# Reading a nanobody interface with Secreted in xylem 11

The surface this nanobody covers on Secreted in xylem 11, a protein from Fusarium oxysporum, is largely helical, with a short strand and some loops alongside.

Target sequence: MADVSVSIGLLGLAHAEDWDSCHCMRYPDTQTANWCATNFACGDMGPGYTIKPGGDCSRLNGKSISGPDFFNVCRKHDSGNREADSCCTRWVDGVVVQSDGCFK

Starting nanobody: QVQLQESGGGLVQAGGSLRLSCAASGYTSSINWTAWYRQAPGKEREFVAAIANTGYTDYADSVKGRFTISRDNAKNTVYLQMNSLKPEDTAVYYCAAATFDADTFSNYWGQGTQVTVSS

In silico complex, binder last:
Amino acid sequence: MADVSVSIGLLGLAHAEDWDSCHCMRYPDTQTANWCATNFACGDMGPGYTIKPGGDCSRLNGKSISGPDFFNVCRKHDSGNREADSCCTRWVDGVVVQSDGCFK
Amino acid sequence: QVQLQESGGGLVQAGGSLRLSCAASGYTSSINWTAWYRQAPGKEREFVAAIANTGYTDYADSVKGRFTISRDNAKNTVYLQMNSLKPEDTAVYYCAAATFDADTFSNYWGQGTQVTVSS
């Protein structure tokens, strides 16, 4: 049990960033998006998310995308692929200011 | 709402073929992707193949060249043609649909159909 207190030493796991848009990645196969998995993952996130032009699952106003949650739904929809991952971005005024998992 | 019904499963010897069907009913115009997943006893459900409403297809590496996904829009039915079957293909096969209509996403699943491949 990495209790919340123990997980603090693993900065970012328990408080993994909140993101504005994400897609699923298929790294051992290609370094490109898995658009089918992205659609299913976005559906599993529930209300407050949508697919925007370009294919990403994006939050609507008042919501954010939990990095760990999106990673988990990507793996759920690309299960059997241990290298399944997610690429997430945060943006301000149309500019990406942070990303995770998008460059491997 | 969308309802999915799989059919075409059964027992087949290794090297044989089966064709699975996934008949969709309800608000089928909202379907973006239809996909096949499978789950063997004691294993996690895994992706098999998918077809987008645009016709684009995608496959798991383990089935590429052996399985073909296709769609008959007049019948609202997606097919999975499974050739050169191996015992490792034994699983319950599930049809799933990812729908999107007016900012609303929903995922739908069928009940599954058993495929058993014997040596």

All structures and outcomes here are model predictions, and none comes from an experiment. Residues are numbered sequentially along each chain, not by an antibody scheme, and substitutions are always in the binder.

At the start, the binder's Ala35, Ala96, Ala98 and Asn107 gather around target Phe40, while its Trp33 and Phe105 cover neighbouring residues. Binder Tyr37 meets target His77, and binder Asp58 forms a salt bridge with target Arg26.

## 1. Position 98

What does changing Ala98 to Phe in CDR3 do?

It is expected to hurt badly. Alanine rests against target Asn39 and Phe40, whereas the variant has no reliable bound arrangement. The space is probably too tight for a ring, and the starting design stays.

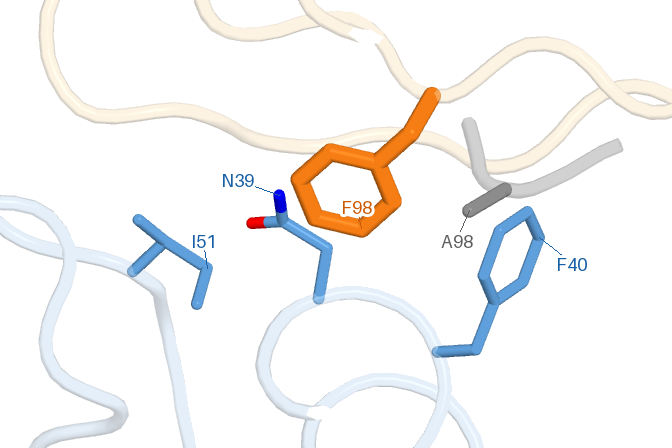
Ala98 to Phe, with the old side chain gray, the new one orange, and target Asn39, Phe40 and Ile51 blue. Dashes in these pictures mark polar contacts in a single prediction; only those that persist from model to model count as bonds in the text.

## 2. Position 53

How does Asn53 to Asp in CDR2 fare?

It is a predicted gain, and Asp53 is carried forward. Neither side chain touches the target consistently. A hydrogen bond appears between binder Asp61 and target Tyr27, so the benefit may be indirect.

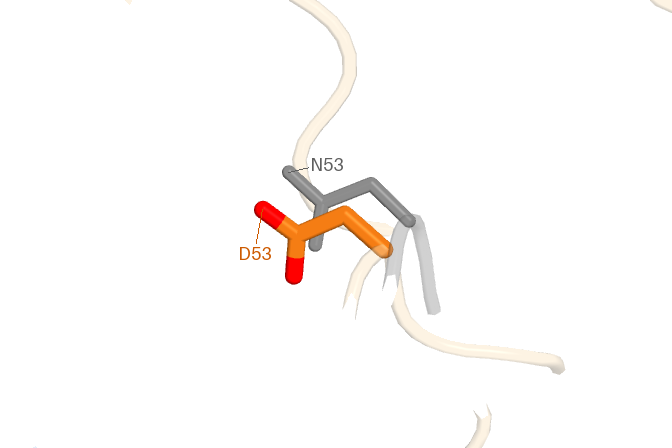
Asn53 to Asp, with no target residue near enough to draw.

## 3. Positions 33 and 107

What follows from Trp33 to Gln in CDR1 with Asn107 to Tyr in CDR3?

The design is far inferior by the score. Trp33 lay against target Trp35, Cys36 and Asn39, while Asn107 hydrogen bonded to the target's Phe40 backbone and to Asp44. The variant cannot be placed with confidence, and either substitution could be responsible.

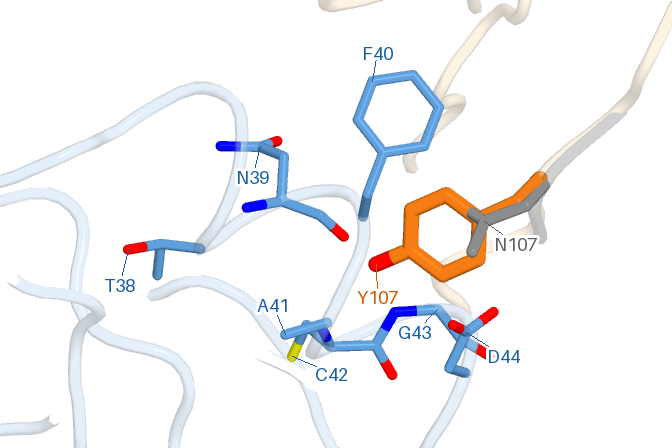
Asn107 to Tyr, overlaid on the earlier pose beside target Thr38 through Asp44.

## 4. Positions 35 and 107

Does Ala35 to Tyr in CDR1, with Asn107 to His, help or hurt?

The predicted loss is large. Both original residues touch target Phe40, and no convincing complex forms with their replacements. The new rings may crowd that spot.

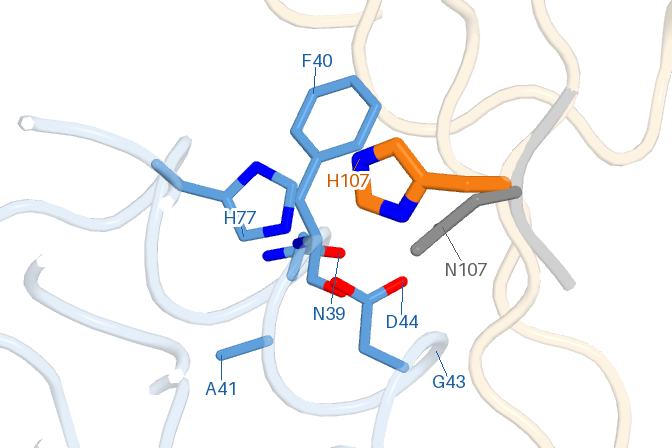
Asn107 to His, overlaid on the earlier pose near target Phe40, Asp44 and His77.

## 5. Position 33

What about Trp33 to Phe alone?

The modelled interface deteriorates sharply. Phenylalanine still meets target Trp35, Cys36 and Asn39, so its own contacts do not explain the drop. Elsewhere, hydrogen bonds vanish between the binder's Arg45 backbone and target Ser79, and between binder Asp61 and target Tyr27, suggesting a shift in seating.

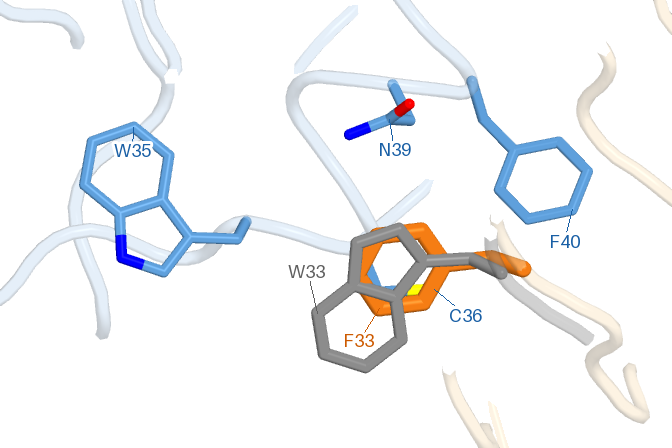
Trp33 to Phe beside target Trp35, Cys36, Asn39 and Phe40.

## 6. Positions 32, 58 and 100

How do Asn32 to Asp, Asp58 to Gln and Phe100 to Tyr, one in each CDR, combine?

They are expected to hurt greatly. Position 32 loses its hydrogen bond to target Asn39. Neutral Gln58 trades the salt bridge with target Arg26 for hydrogen bonds to target Asn34 and the Cys36 backbone. Tyr100 bonds to target Thr50, which phenylalanine only grazed, but the new bonds apparently fail to compensate.

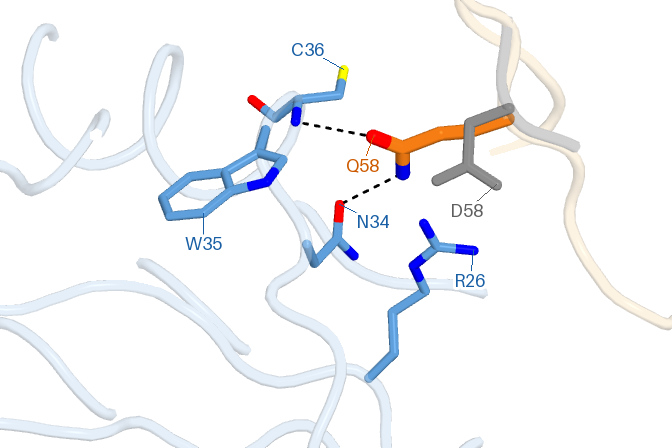
Asp58 to Gln among target Arg26, Asn34, Trp35 and Cys36.

## 7. Positions 97, 98 and 107

What happens when CDR3 takes Ala97 to Leu, Ala98 to Leu and Asn107 to Ser?

A large predicted loss follows, with no dependable placement. Ala97 only brushed target Phe40, while the other two sat against it. Leu98 may be too bulky, or serine too short to keep asparagine's hydrogen bonds.

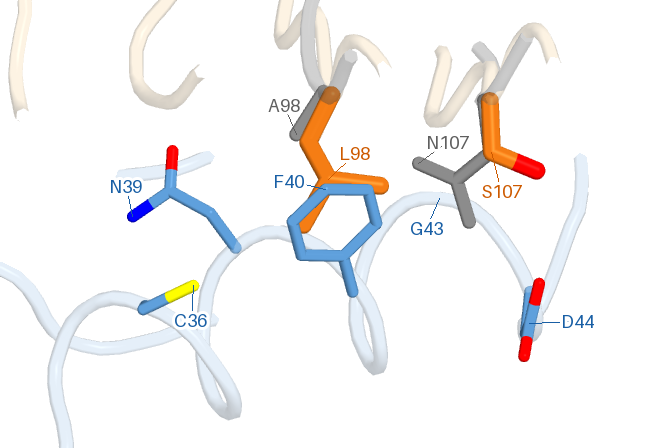
Asn107 to Ser and Ala98 to Leu, overlaid on the earlier pose near target Asn39, Phe40 and Asp44.

## 8. Positions 32 and 107

Where does Asn32 to Gln with Asn107 to Tyr rank?

By the score, it is far inferior to the best design so far. Both asparagines hydrogen bonded to the target helix, and the variant's position is uncertain. Longer side chains plausibly miss the spacing those bonds need.

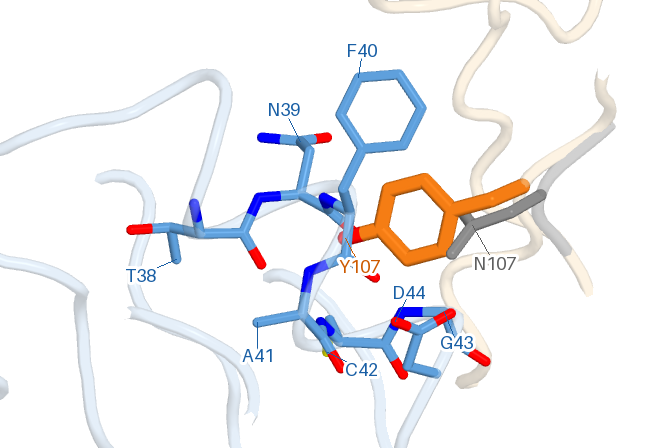
Asn107 to Tyr, overlaid on the earlier pose near target Asn39, Phe40, Gly43 and Asp44.

## 9. Positions 33 and 97

What comes of Trp33 to Val with Ala97 to Asp?

The modelled interface improves, making this the best design so far. Valine gives up target Trp35, keeps Cys36 and Asn39, and reaches Phe40, which Asp97, like alanine, only skims. Binder Phe47 gains contact with target His77 and Asp78, and binder Tyr56 hydrogen bonds to target Arg26. Losses include the bond from binder Asn32 to target Asn39. The binder seems to resettle, and neither substitution can be credited alone.

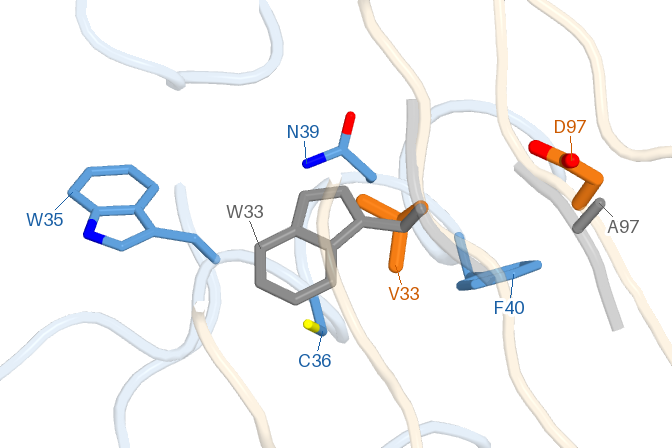
Trp33 to Val and Ala97 to Asp beside target Trp35, Cys36, Asn39 and Phe40.

## 10. Positions 33, 56 and 97

How does that design respond to Val33 to Trp, Tyr56 to Glu and Asp97 to Ile?

The result is superior by the score, and all three substitutions are kept. Tryptophan recovers target Trp35 while holding valine's contacts. In CDR2, Glu56 scarcely reaches target Arg26, giving up tyrosine's hydrogen bond there and its contact with target Cys36. Ile97 stays at the fringe of target Phe40.

Binder Asn32 regains its bond to target Asn39, and the binder's Arg45 backbone bonds to target Arg82. Broader coverage of the helix may contribute, though no substitution is isolated.

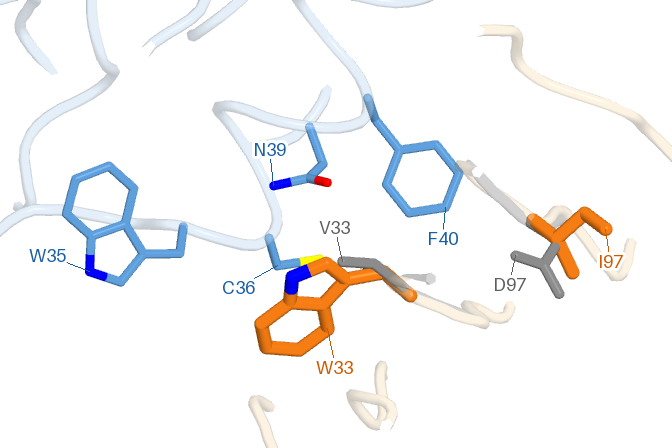
Val33 to Trp and Asp97 to Ile beside target Trp35, Cys36, Asn39 and Phe40.

## 11. Positions 97, 98 and 100

What is the effect of Ile97 to Trp, Ala98 to Leu and Phe100 to Met?

They bring a heavy predicted loss. Phe100 had been lying on target Ile51 and Ala98 on target Asn39 and Phe40, but now no trustworthy complex emerges. Crowding at position 98 would fit design 1.

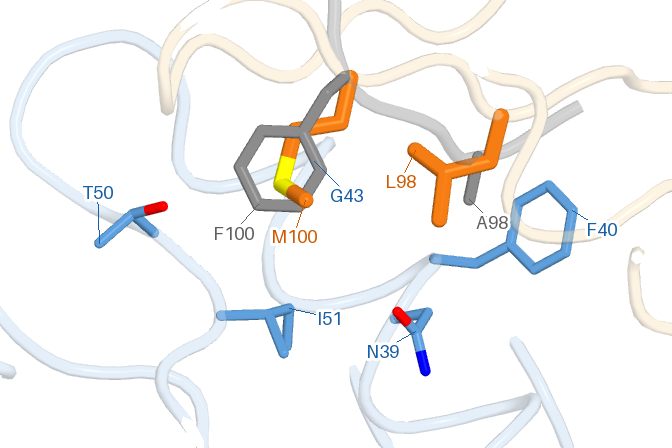
Ala98 to Leu and Phe100 to Met near target Asn39, Phe40 and Ile51.

## 12. Positions 33 and 98

How does Trp33 to Met with Ala98 to Ile compare?

It is much inferior by the score, and its docking is unresolved. Both old side chains touched target Asn39 and Phe40. The replacements remain hydrophobic, which suggests that shape matters here.

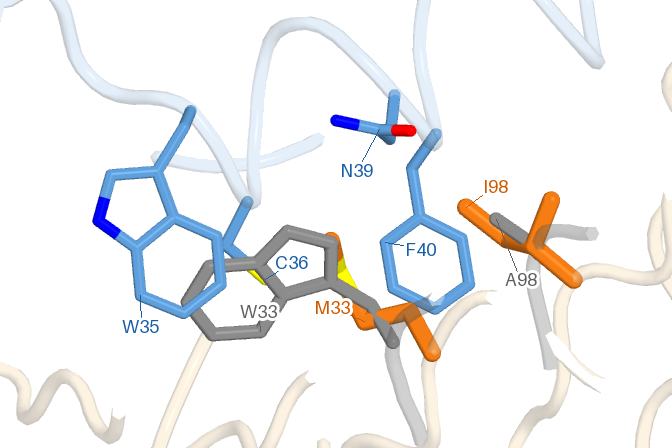
Trp33 to Met and Ala98 to Ile beside target Trp35, Cys36, Asn39 and Phe40.

## 13. Positions 33, 98 and 100

What do Trp33 to Val, Ala98 to Phe and Phe100 to Asp do together?

They are expected to hurt severely, leaving no clear binding geometry. Phe98 was damaging alone, and aspartate would also be a poor partner for the nonpolar target Ile51 that Phe100 covered.

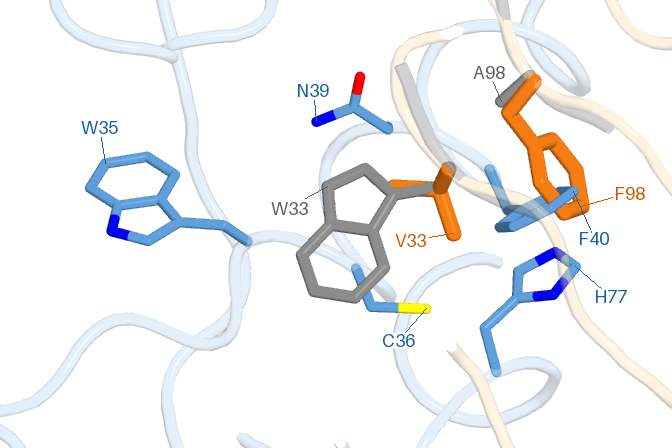
Trp33 to Val and Ala98 to Phe, overlaid on the earlier pose near target Trp35, Asn39 and Phe40.

## 14. Positions 105 and 107

What if CDR3 receives Phe105 to Asn and Asn107 to Gln?

The modelled interface deteriorates greatly. Phe105 pressed on target Asn39, Cys42, Gly43 and Ile51, a patch asparagine only grazes. Gln107 keeps the hydrogen bonds to target Phe40 and Asp44 but loses touch with Gly43. The missing ring is a likely cause, though glutamine may share the blame.

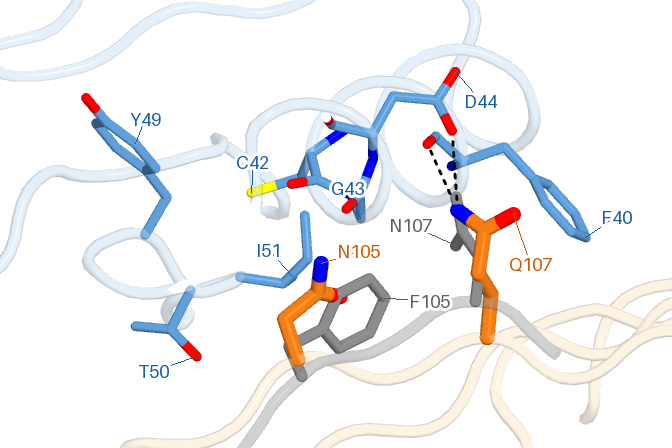
Phe105 to Asn and Asn107 to Gln near target Phe40, Gly43, Asp44 and Ile51.

## 15. Positions 33, 105 and 107

Are Trp33 to Val, Phe105 to Tyr and Asn107 to Asp a gain or a loss?

They are a large predicted loss. All three original residues touched the target helix, and the variant finds no assured place on it. Asp107 cannot donate asparagine's side-chain hydrogen bonds and may repel target Asp44.

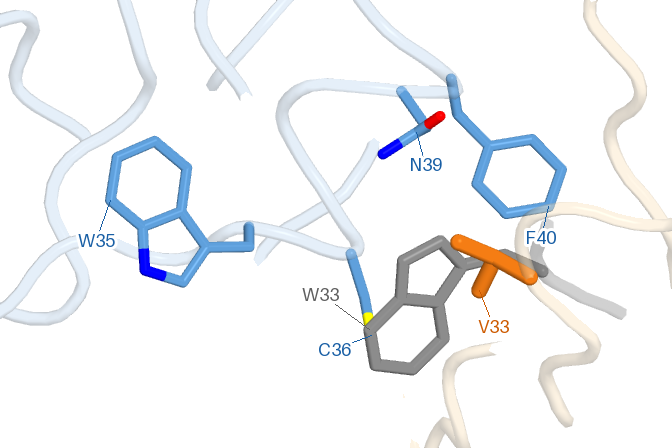
Trp33 to Val beside target Trp35, Cys36, Asn39 and Phe40.

## 16. Positions 56, 98 and 100

How do Glu56 to Asp, Ala98 to Leu and Phe100 to Val turn out?

The design is far inferior by the score and cannot be positioned reliably. Glu56 had little contact with target Arg26, so suspicion falls more on added bulk beside target Phe40 and reduced reach toward target Ile51.

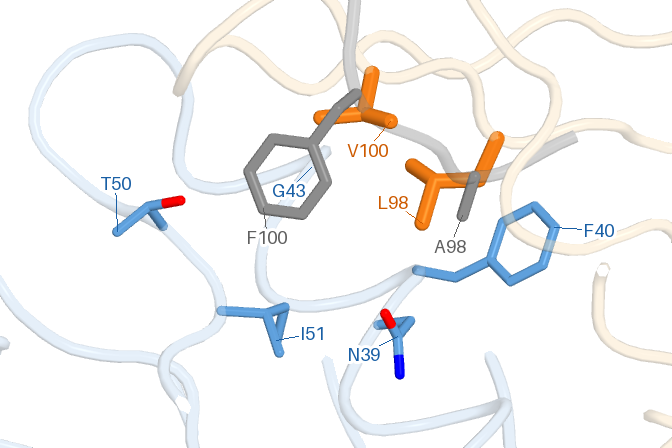
Ala98 to Leu and Phe100 to Val near target Asn39, Phe40 and Ile51.

## 17. Positions 33 and 105

What results from Trp33 to Val with Phe105 to Tyr?

The pair is expected to hurt, though less than in design 15. Valine loses target Cys36. Tyrosine adds a hydrogen bond to target Asn39 and exchanges Gly43 for Thr50. CDR2 gains contacts with target Trp35, but hydrogen bonds from binder Asn32, Arg45 and Asp58 disappear. Since design 15 differs only by Asp107, the comparison favors asparagine there.

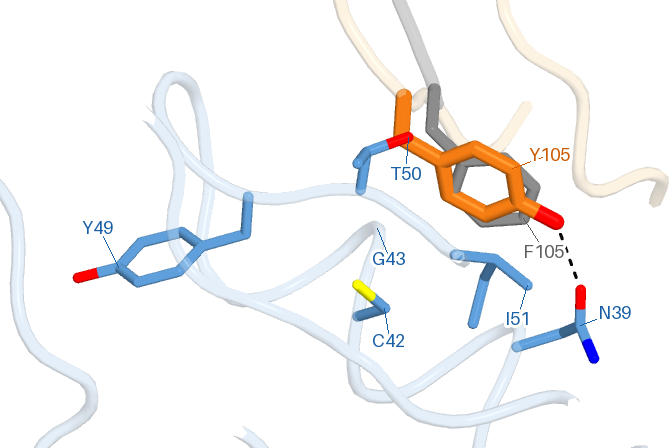
Phe105 to Tyr near target Asn39, Cys42, Thr50 and Ile51.

## What this target wants

Design 10 is the overall best, far superior to the start by the score and confidently modelled. Its net substitutions are Asn53 to Asp, Tyr56 to Glu and Ala97 to Ile, and none of these new side chains makes more than glancing contact.

Final nanobody: QVQLQESGGGLVQAGGSLRLSCAASGYTSSINWTAWYRQAPGKEREFVAAIADTGETDYADSVKGRFTISRDNAKNTVYLQMNSLKPEDTAVYYCAIATFDADTFSNYWGQGTQVTVSS

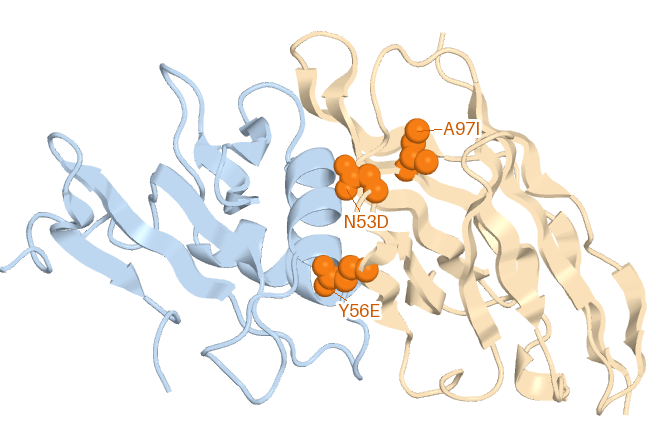
The final complex, with the target pale blue, the binder pale orange and side chains that differ from the start as orange spheres.

The predictions favor small binder residues around target Phe40: alanine at 98 most clearly, with Ala35 and the untested Ala96 alongside. They favor Asn107, whose short amide reaches the target's Phe40 backbone and Asp44, and phenylalanines at binder positions 100 and 105 against target Ile51. Binder Asn32 and Asp58 supply polar partners for target Asn39 and Arg26. Most of these preferences rest on combined substitutions.

At binder position 33, the best design uses tryptophan to span target Trp35 to Phe40, although valine appears in an improved design too. The predictions argue against phenylalanine at 33, bulk at 98, replacing the asparagine at 107 and, less certainly, removing the ring at 105.